# Side-chain changes in a nanobody against a Methylovulum psychrotolerans toxin

Target toxin sequence: MGRYLFSNQAAADLADLYCYGYAHHGEQQADAYAESLRQTCHLLADYPLMNRERHEFMPPVHIHHHQQHLIVYRVEFDHIVIVRFLHNRMDIQRHLEDQYDS

Starting nanobody sequence: EVQLLESGGGLVQPGGSLRLSCAASGRGLREVGNGWFRQAPGKGREFVATIMVRRGRTYYGDSVKGRFTISRDNSKNTAYLQMNSLRAEDTAVYYCAALALSPDRLVPRFFYYYWGQGTQVTVSS

A model of the two together, with the target as the first chain:
């Protein structure tokens, strides 16, 4: 079975979307959406090349659409790294450039 | 494992203020947020406030918006809830929570909560 890891920015994105959902729609809906994302992250780890590598972005990334969000990831030798969870209407390239280490 | 200890509760008159603290001991793997919840006798748990660890974004329950402020001192691993303009309806046991992210394939959920033991806040004349 494949593995996935989160970048620091992806972890922060996920926390923000969860807490947004909790505050606006309640715990049950926030939990359900987080679970659907978790299941999708497992799927991407098992089939990393199901989405093509997008060379129009720097650095190149893979992008999977999940409901209201995009899951942006890169493929490593033995796992994937989820680099961002972005809302569907966000400028992907701009938000890739806003990443920081901590 | 993160362990949480609340402090700062007590008895206060209506219109008064209290500041709750939530000190974390140990270092949680990927702690991503802190929150406060409260429970009055005979009622369900009510969301009070949350703060995101990395970005500082905050959310408040409608009943406390404008009166309560959540903050965090990352150097002390401590979250604070400043409660102003207190009302009798704010009487409850207040629980702090730390939200942790676990992306491990073997665990059944992304998010886990760690809970404090609670601190009583009583607003009475």
């Amino acid at each position: 079975m494949g593995r996935y890891l989160f970048s620091n920015q992806a972890a922060a994105d996920l926390a923000d979307l969860y807490c947004y959902g909790y505050a606006h729609h309640g715990e049950q809906q926030a939990d359900a959406y987080a679970e659907s994302l978790r299941q999708t992250c497992h799927l991407l780890a098992d089939y990393p090349l199901m989405n093509r590598e997008r060379h129009e972005f720097m650095p190149p990334v893979h992008i999977h659409h999940h409901q209201q969000h995009l899951i942006v990831y890169r493929v490593e030798f033995d796992h994937i790294v989820i680099v961002r969870f972005l809302h569907n209407r966000m400028d992907i390239q701009r938000h890739l450039e806003d990443q920081y280490d901590s | 494992e993160v362990q949480l200890l609340e402090s700062g509760g007590g008895l206060v008159q209506p219109g008064g203020s209290l500041r709750l603290s939530c000190a974390a001991s140990g270092r949680g793997l990927r702690e991503v947020g802190n929150g406060w919840f409260r429970q009055a006798p005979g009622k369900g748990r009510e969301f009070v406030a949350t703060i995101m660890v990395r970005r500082g974004r905050t959310y408040y329950g409608d009943s406390v918006k404008g009166r309560f402020t959540i903050s965090r001192d990352n150097s002390k691993n401590t979250a604070y809830l400043q409660m102003n303009s207190l009302r009798a309806e704010d009487t409850a046991v207040y629980y702090c929570a730390a939200l942790a992210l676990s992306p491990d394939r073997l665990v059944p959920r992304f998010f886990y909560y760690y809970w404090g033991q609670g601190t009583q806040v009583t607003v009475s004349s």

The site comprised a helical face of the target (N8 to H24), R38 and H42 on another helix, and strand residues Y4, F6 and R84. Numbering is sequential along each chain, not by an antibody scheme. All structures and binding outcomes here are predictions, with no experimental measurements behind them. Every change was made in the binder and compared with the current lead, initially the starting nanobody.

## V107G/F110V

In CDR3, V107 grazed target R38, while F110 lay against Y4, F6, L14, A34, L37 and R38. V107G/F110V yielded a binder predicted to grip more firmly, and it became the current lead. The pose shifted: V110 met L14, A15 and Y18, and the G107 backbone hydrogen-bonded to R38. Smaller residues may have let the loop settle better, although neither change was isolated.

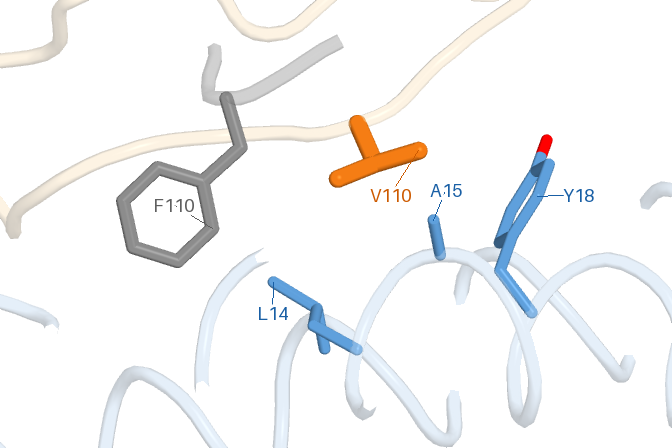
F110V near target L14, A15 and Y18, with the old binder laid onto the new pose (old side chain gray, new orange, target blue). Only one of the repeated predictions is pictured each time, with dashes for its possible hydrogen bonds; the text counts only contacts that most of the models share.

## L99Y/L101Y

CDR3 residue L99 contacted target A15 and Y18, and L101 brushed A11. Once L99Y/L101Y was introduced, the predicted interaction weakened sharply. No reliable pose emerged, perhaps because one or both rings were too bulky against the helix.

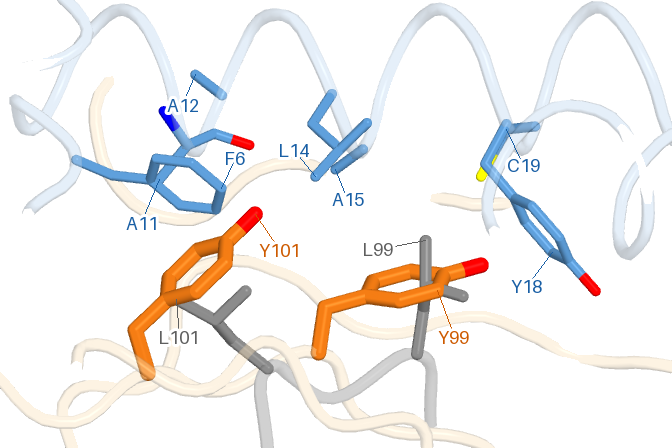
L99Y/L101Y with target F6, A11, A12, L14, A15, Y18 and C19.

## V32L/M52L

V32 in CDR1 touched target A15, and M52 in CDR2 touched A15, D16 and C19. Versus the current lead, V32L/M52L was predicted to bind better and was carried forward. Both leucines met A15, and L52 kept D16, while binder L99 gained C19. Together, the leucines may have fitted more snugly around the small alanine.

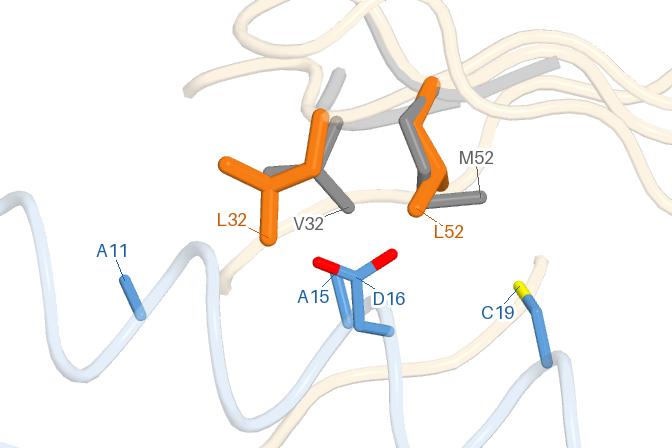
V32L/M52L with target A11, A15, D16 and C19.

## L32P/Y59R

L32 rested on target A15, while Y59 in CDR2 hydrogen-bonded to D16 and covered C19, Y20 and A23. L32P/Y59R gave a far weaker predicted grip. The binder could not be placed with confidence. Loss of the ring, distortion of CDR1 by proline, or both could have been responsible.

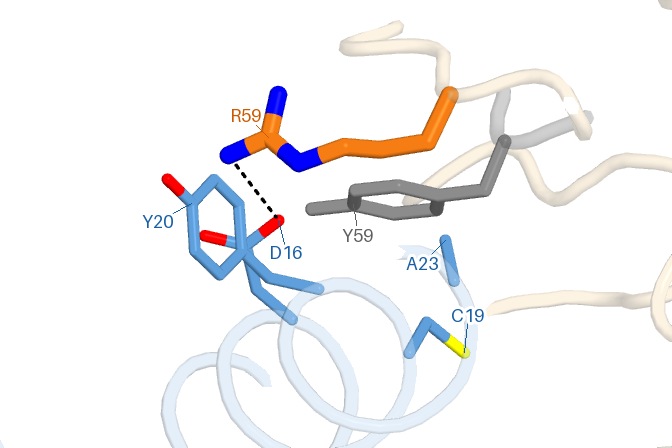
Y59R with target D16, C19, Y20 and A23.

## R30G/R55S

R30 in CDR1 hydrogen-bonded to target N8. R55 in CDR2 contacted Q9 and A12 and formed salt bridges with D13 and D16, but lay near the positive R84. With R30G/R55S, the modelled interaction persisted about unaltered, and the current lead stayed. G30 made no stable contact and S55 only skimmed D16, suggesting that these exposed polar contacts added little on balance.

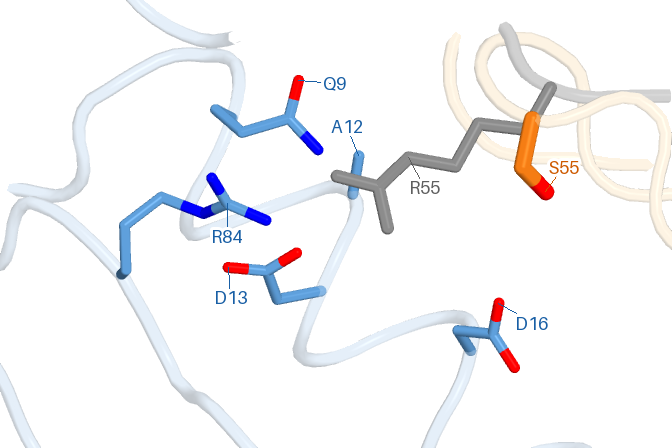
R55S with target Q9, A12, D13, D16 and R84.

## L52I

L52 lay against target A15 and D16. L52I was predicted to bind about as well as the current lead and was not adopted. I52 kept both contacts and added C19, while binder L106 lost its backbone hydrogen bonds. The position apparently tolerated either branched shape.

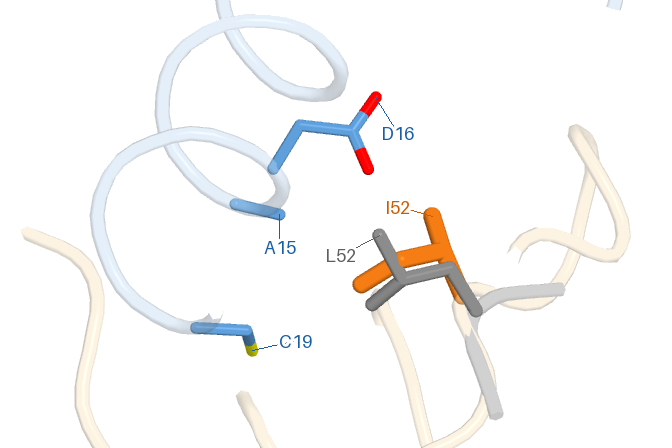
L52I with target A15, D16 and C19.

## Y59S

Y59 spanned target D16, C19, Y20 and A23. Y59S alone yielded a binder predicted to grip far less firmly. S59 barely reached A23. Serine retains a hydroxyl, so the loss implicated the ring, which both covered the helix and held its hydroxyl within reach of D16.

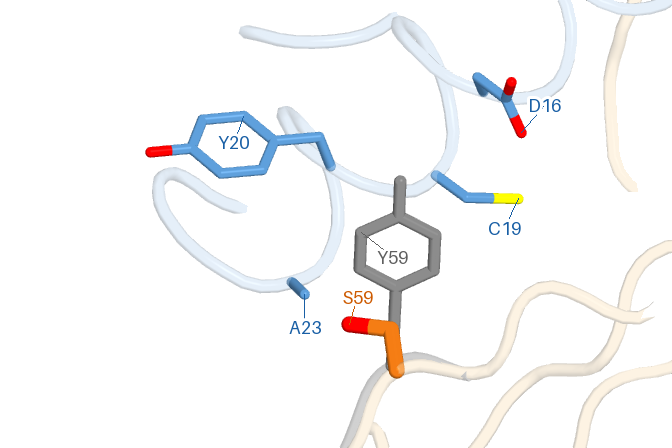
Y59S with target D16, C19, Y20 and A23.

## Y59R/L106S

Y59 occupied the same patch, while L106 in CDR3 leaned on target R38 and made backbone hydrogen bonds to R38 and H42. Once Y59R/L106S was introduced, the computed interaction weakened. R59 formed a salt bridge with D16 and still reached C19, Y20 and A23. S106 kept the backbone bonds and added a side-chain bond to R38. These polar gains seemingly failed to replace the ring, the leucine or both.

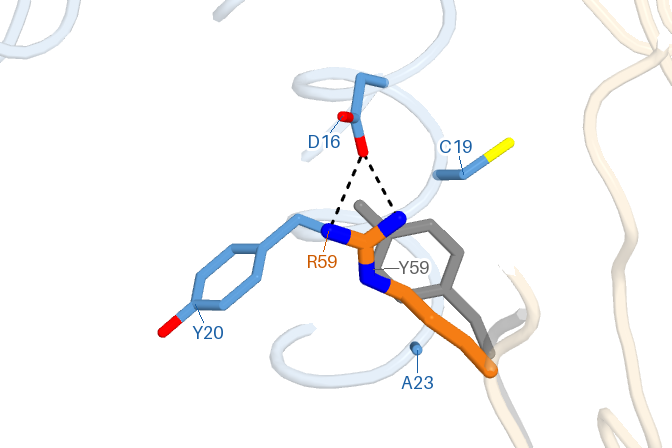
Y59R with target D16, C19, Y20 and A23.

## L106E/G107I

L106 engaged target R38 and H42, and G107 lightly touched both, along with Y4. Versus the current lead, L106E/G107I was predicted to bind worse. I107 contacted R38, but E106 found no lasting partner despite that nearby positive charge. Either change may have disturbed the loop shape that allowed backbone bonding.

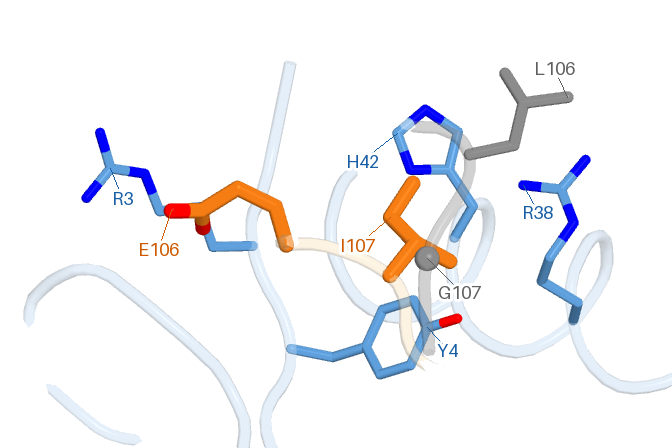
L106E/G107I with target R3, Y4, R38 and H42, the old binder laid onto the new pose.

## R54N/P108M

R54 in CDR2 touched target A12, and P108 in CDR3 sat against Y4 and F6. R54N/P108M left the predicted grip about as firm and was not retained. N54 kept A12, and M108 kept F6 while bonding to Y4 through its backbone. Those contacts may have sufficed, even though binder R55 lost its salt bridges.

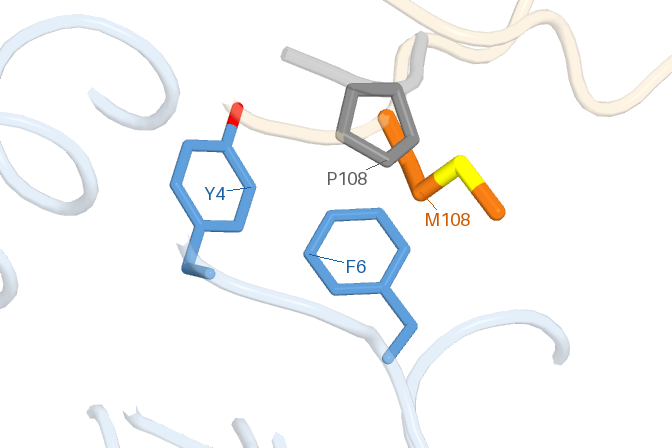
P108M with target Y4 and F6.

## R30S/Y59K

R30 bonded to target N8, and Y59 covered the helix from D16 to A23. With R30S/Y59K, the predicted interaction weakened greatly. No dependable pose was found. Since R30 had earlier been replaced without evident cost, losing the tyrosine was the likelier cause.

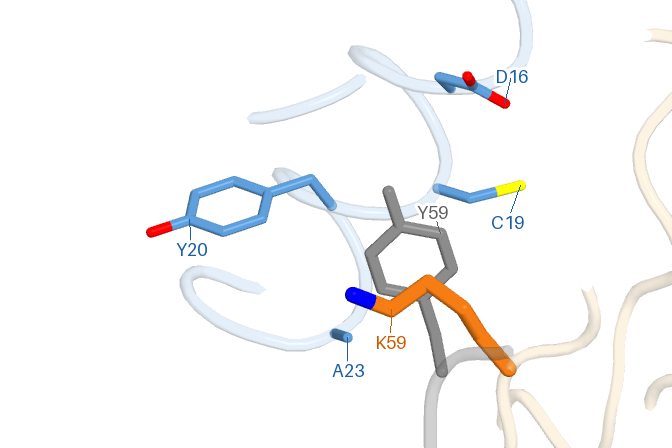
Y59K with target D16, C19, Y20 and A23.

## L106D/Y112V

L106 contacted target R38 and H42, while Y112 in CDR3 lay against Y18 and Y22. L106D/Y112V was predicted to bind worse than the current lead. D106 merely grazed R3, Y4 and H42, and V112 had no persistent contact. Lost backbone bonds and lost aromatic packing were both plausible causes.

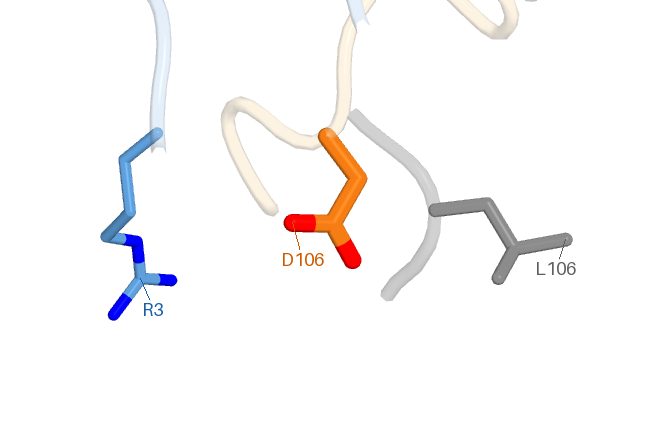
L106D with target R3, the old binder laid onto the new pose.

## T50K/Y59S

T50 in CDR2 shared target C19 with Y59, which also met D16, Y20 and A23. T50K/Y59S yielded a binder with a much weaker predicted grip. Its placement was uncertain. Y59S alone had been very costly, so the effect of lysine could not be separated.

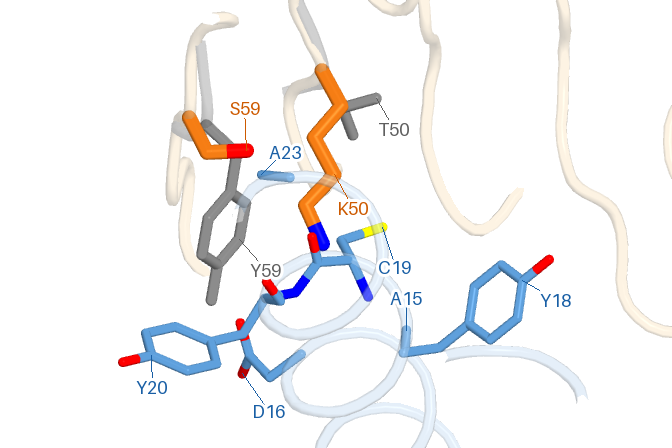
T50K/Y59S with target A15, D16, Y18, C19, Y20 and A23, the variant laid onto the earlier design's pose.

## R55K

R55 contacted target Q9, A12, D13 and D16, close to R84. Once R55K was introduced, the predicted interaction strengthened, and this variant became the current lead. K55 touched D101 instead, while binder R54 gained contact with D13 and L32 with A11. This rearrangement may have helped. Removing the charge beside R84 was an incomplete explanation, because R30G/R55S had also done so without benefit.

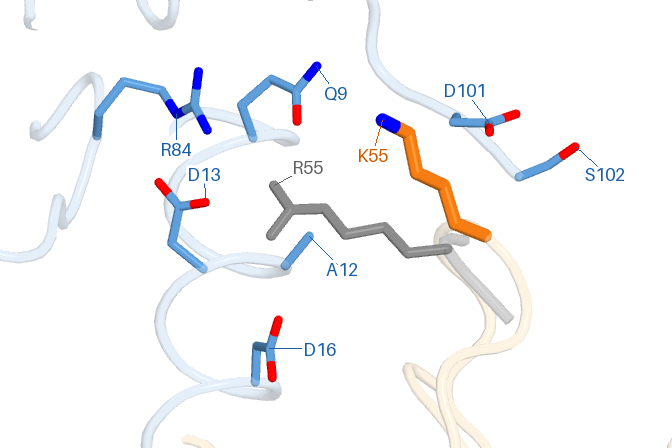
R55K with target Q9, A12, D13, D16, R84, D101 and S102.

## F111L

F111 in CDR3 only brushed target Y18. Versus the current lead, F111L was predicted to bind about equally well and was set aside. L111 made no stable contact, consistent with a peripheral position in this pose.

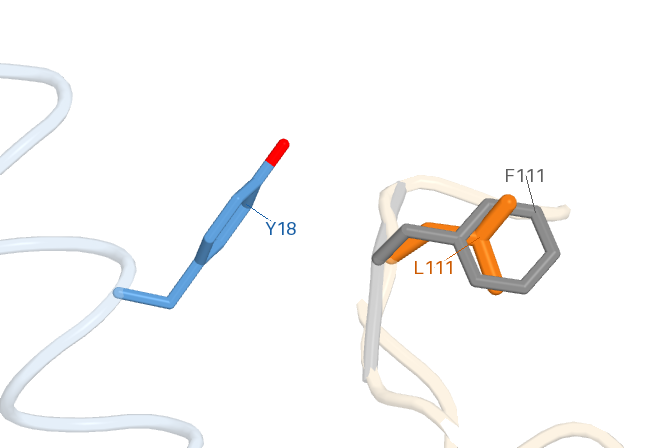
F111L with target Y18.

## P108N/R109S

P108 lay against target Y4 and F6, with a backbone hydrogen bond to Y4, and R109 grazed R38. P108N/R109S gave a binder predicted to grip far less firmly. The pose shifted, N108 lost F6, and S109 hydrogen-bonded along the strand at Y4 and F6. Binder R54 lost Q9 and D13, suggesting that the new strand bonds came at the expense of the fit elsewhere.

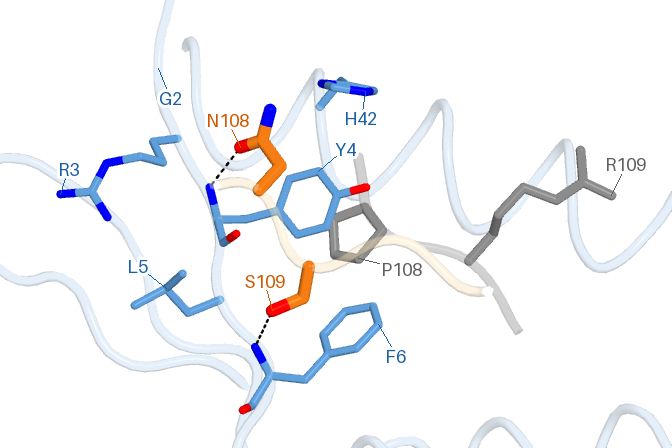
P108N/R109S with target G2, R3, Y4, L5, F6 and H42, the old binder laid onto the new pose.

## L106D/P108N

The L106 backbone bonded to target R38, and P108 engaged Y4 and F6. With L106D/P108N, the modelled interaction weakened. D106 had no steady partner, N108 touched only Y4, and binder D104 lost its salt bridge with R38. The polar replacements probably loosened this loop, although their separate effects were unresolved.

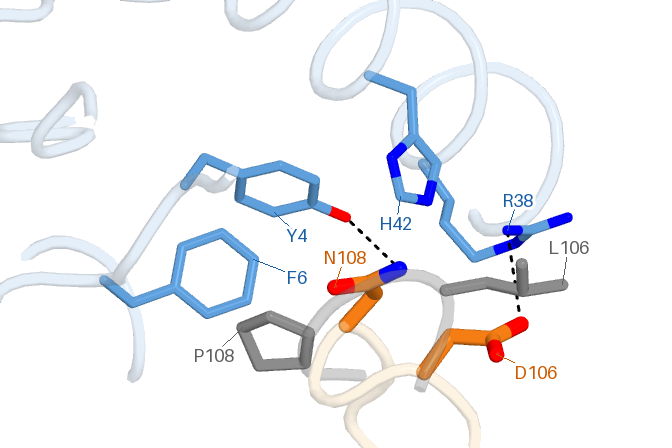
L106D/P108N with target Y4, F6, R38 and H42.

## What the target wants from a binder

The best design carried V32L/M52L/R55K/V107G/F110V. It was predicted to bind far better than the starting nanobody, with a confidently modelled interface.

Final sequence: EVQLLESGGGLVQPGGSLRLSCAASGRGLRELGNGWFRQAPGKGREFVATILVRKGRTYYGDSVKGRFTISRDNSKNTAYLQMNSLRAEDTAVYYCAALALSPDRLGPRVFYYYWGQGTQVTVSS

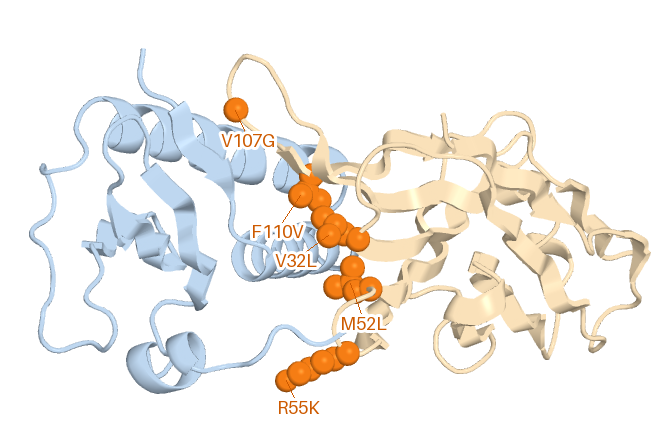
The final complex, with the target pale blue, the binder pale orange and side chains differing from the start as orange spheres.

The predictions favored covering the target's A11 to A23 helix with medium-sized nonpolar side chains: binder L32, leucine or isoleucine at 52, L99, L101 and V110. Binder Y59 had the strongest support, combining a ring over C19, Y20 and A23 with a hydrogen bond to D16. Further aromatics, framework F37 and F47 and CDR3 Y112, met target Y22, though none was tested alone.

In CDR3, the predictions favored L106 and G107 near target R38, and a nonpolar residue at 108 against F6. At the polar edge, lysine was preferred to arginine at 55, while binder R54 and R57 paired with target D13 and D16. Positions 30, 54 and 111 appeared tolerant.

The predictions argued against replacing Y59, placing tyrosines at both 99 and 101, or using acids at 106 or asparagine at 108, although the last two were only tested alongside other changes. New hydrogen bonds or salt bridges did not by themselves signal stronger predicted binding.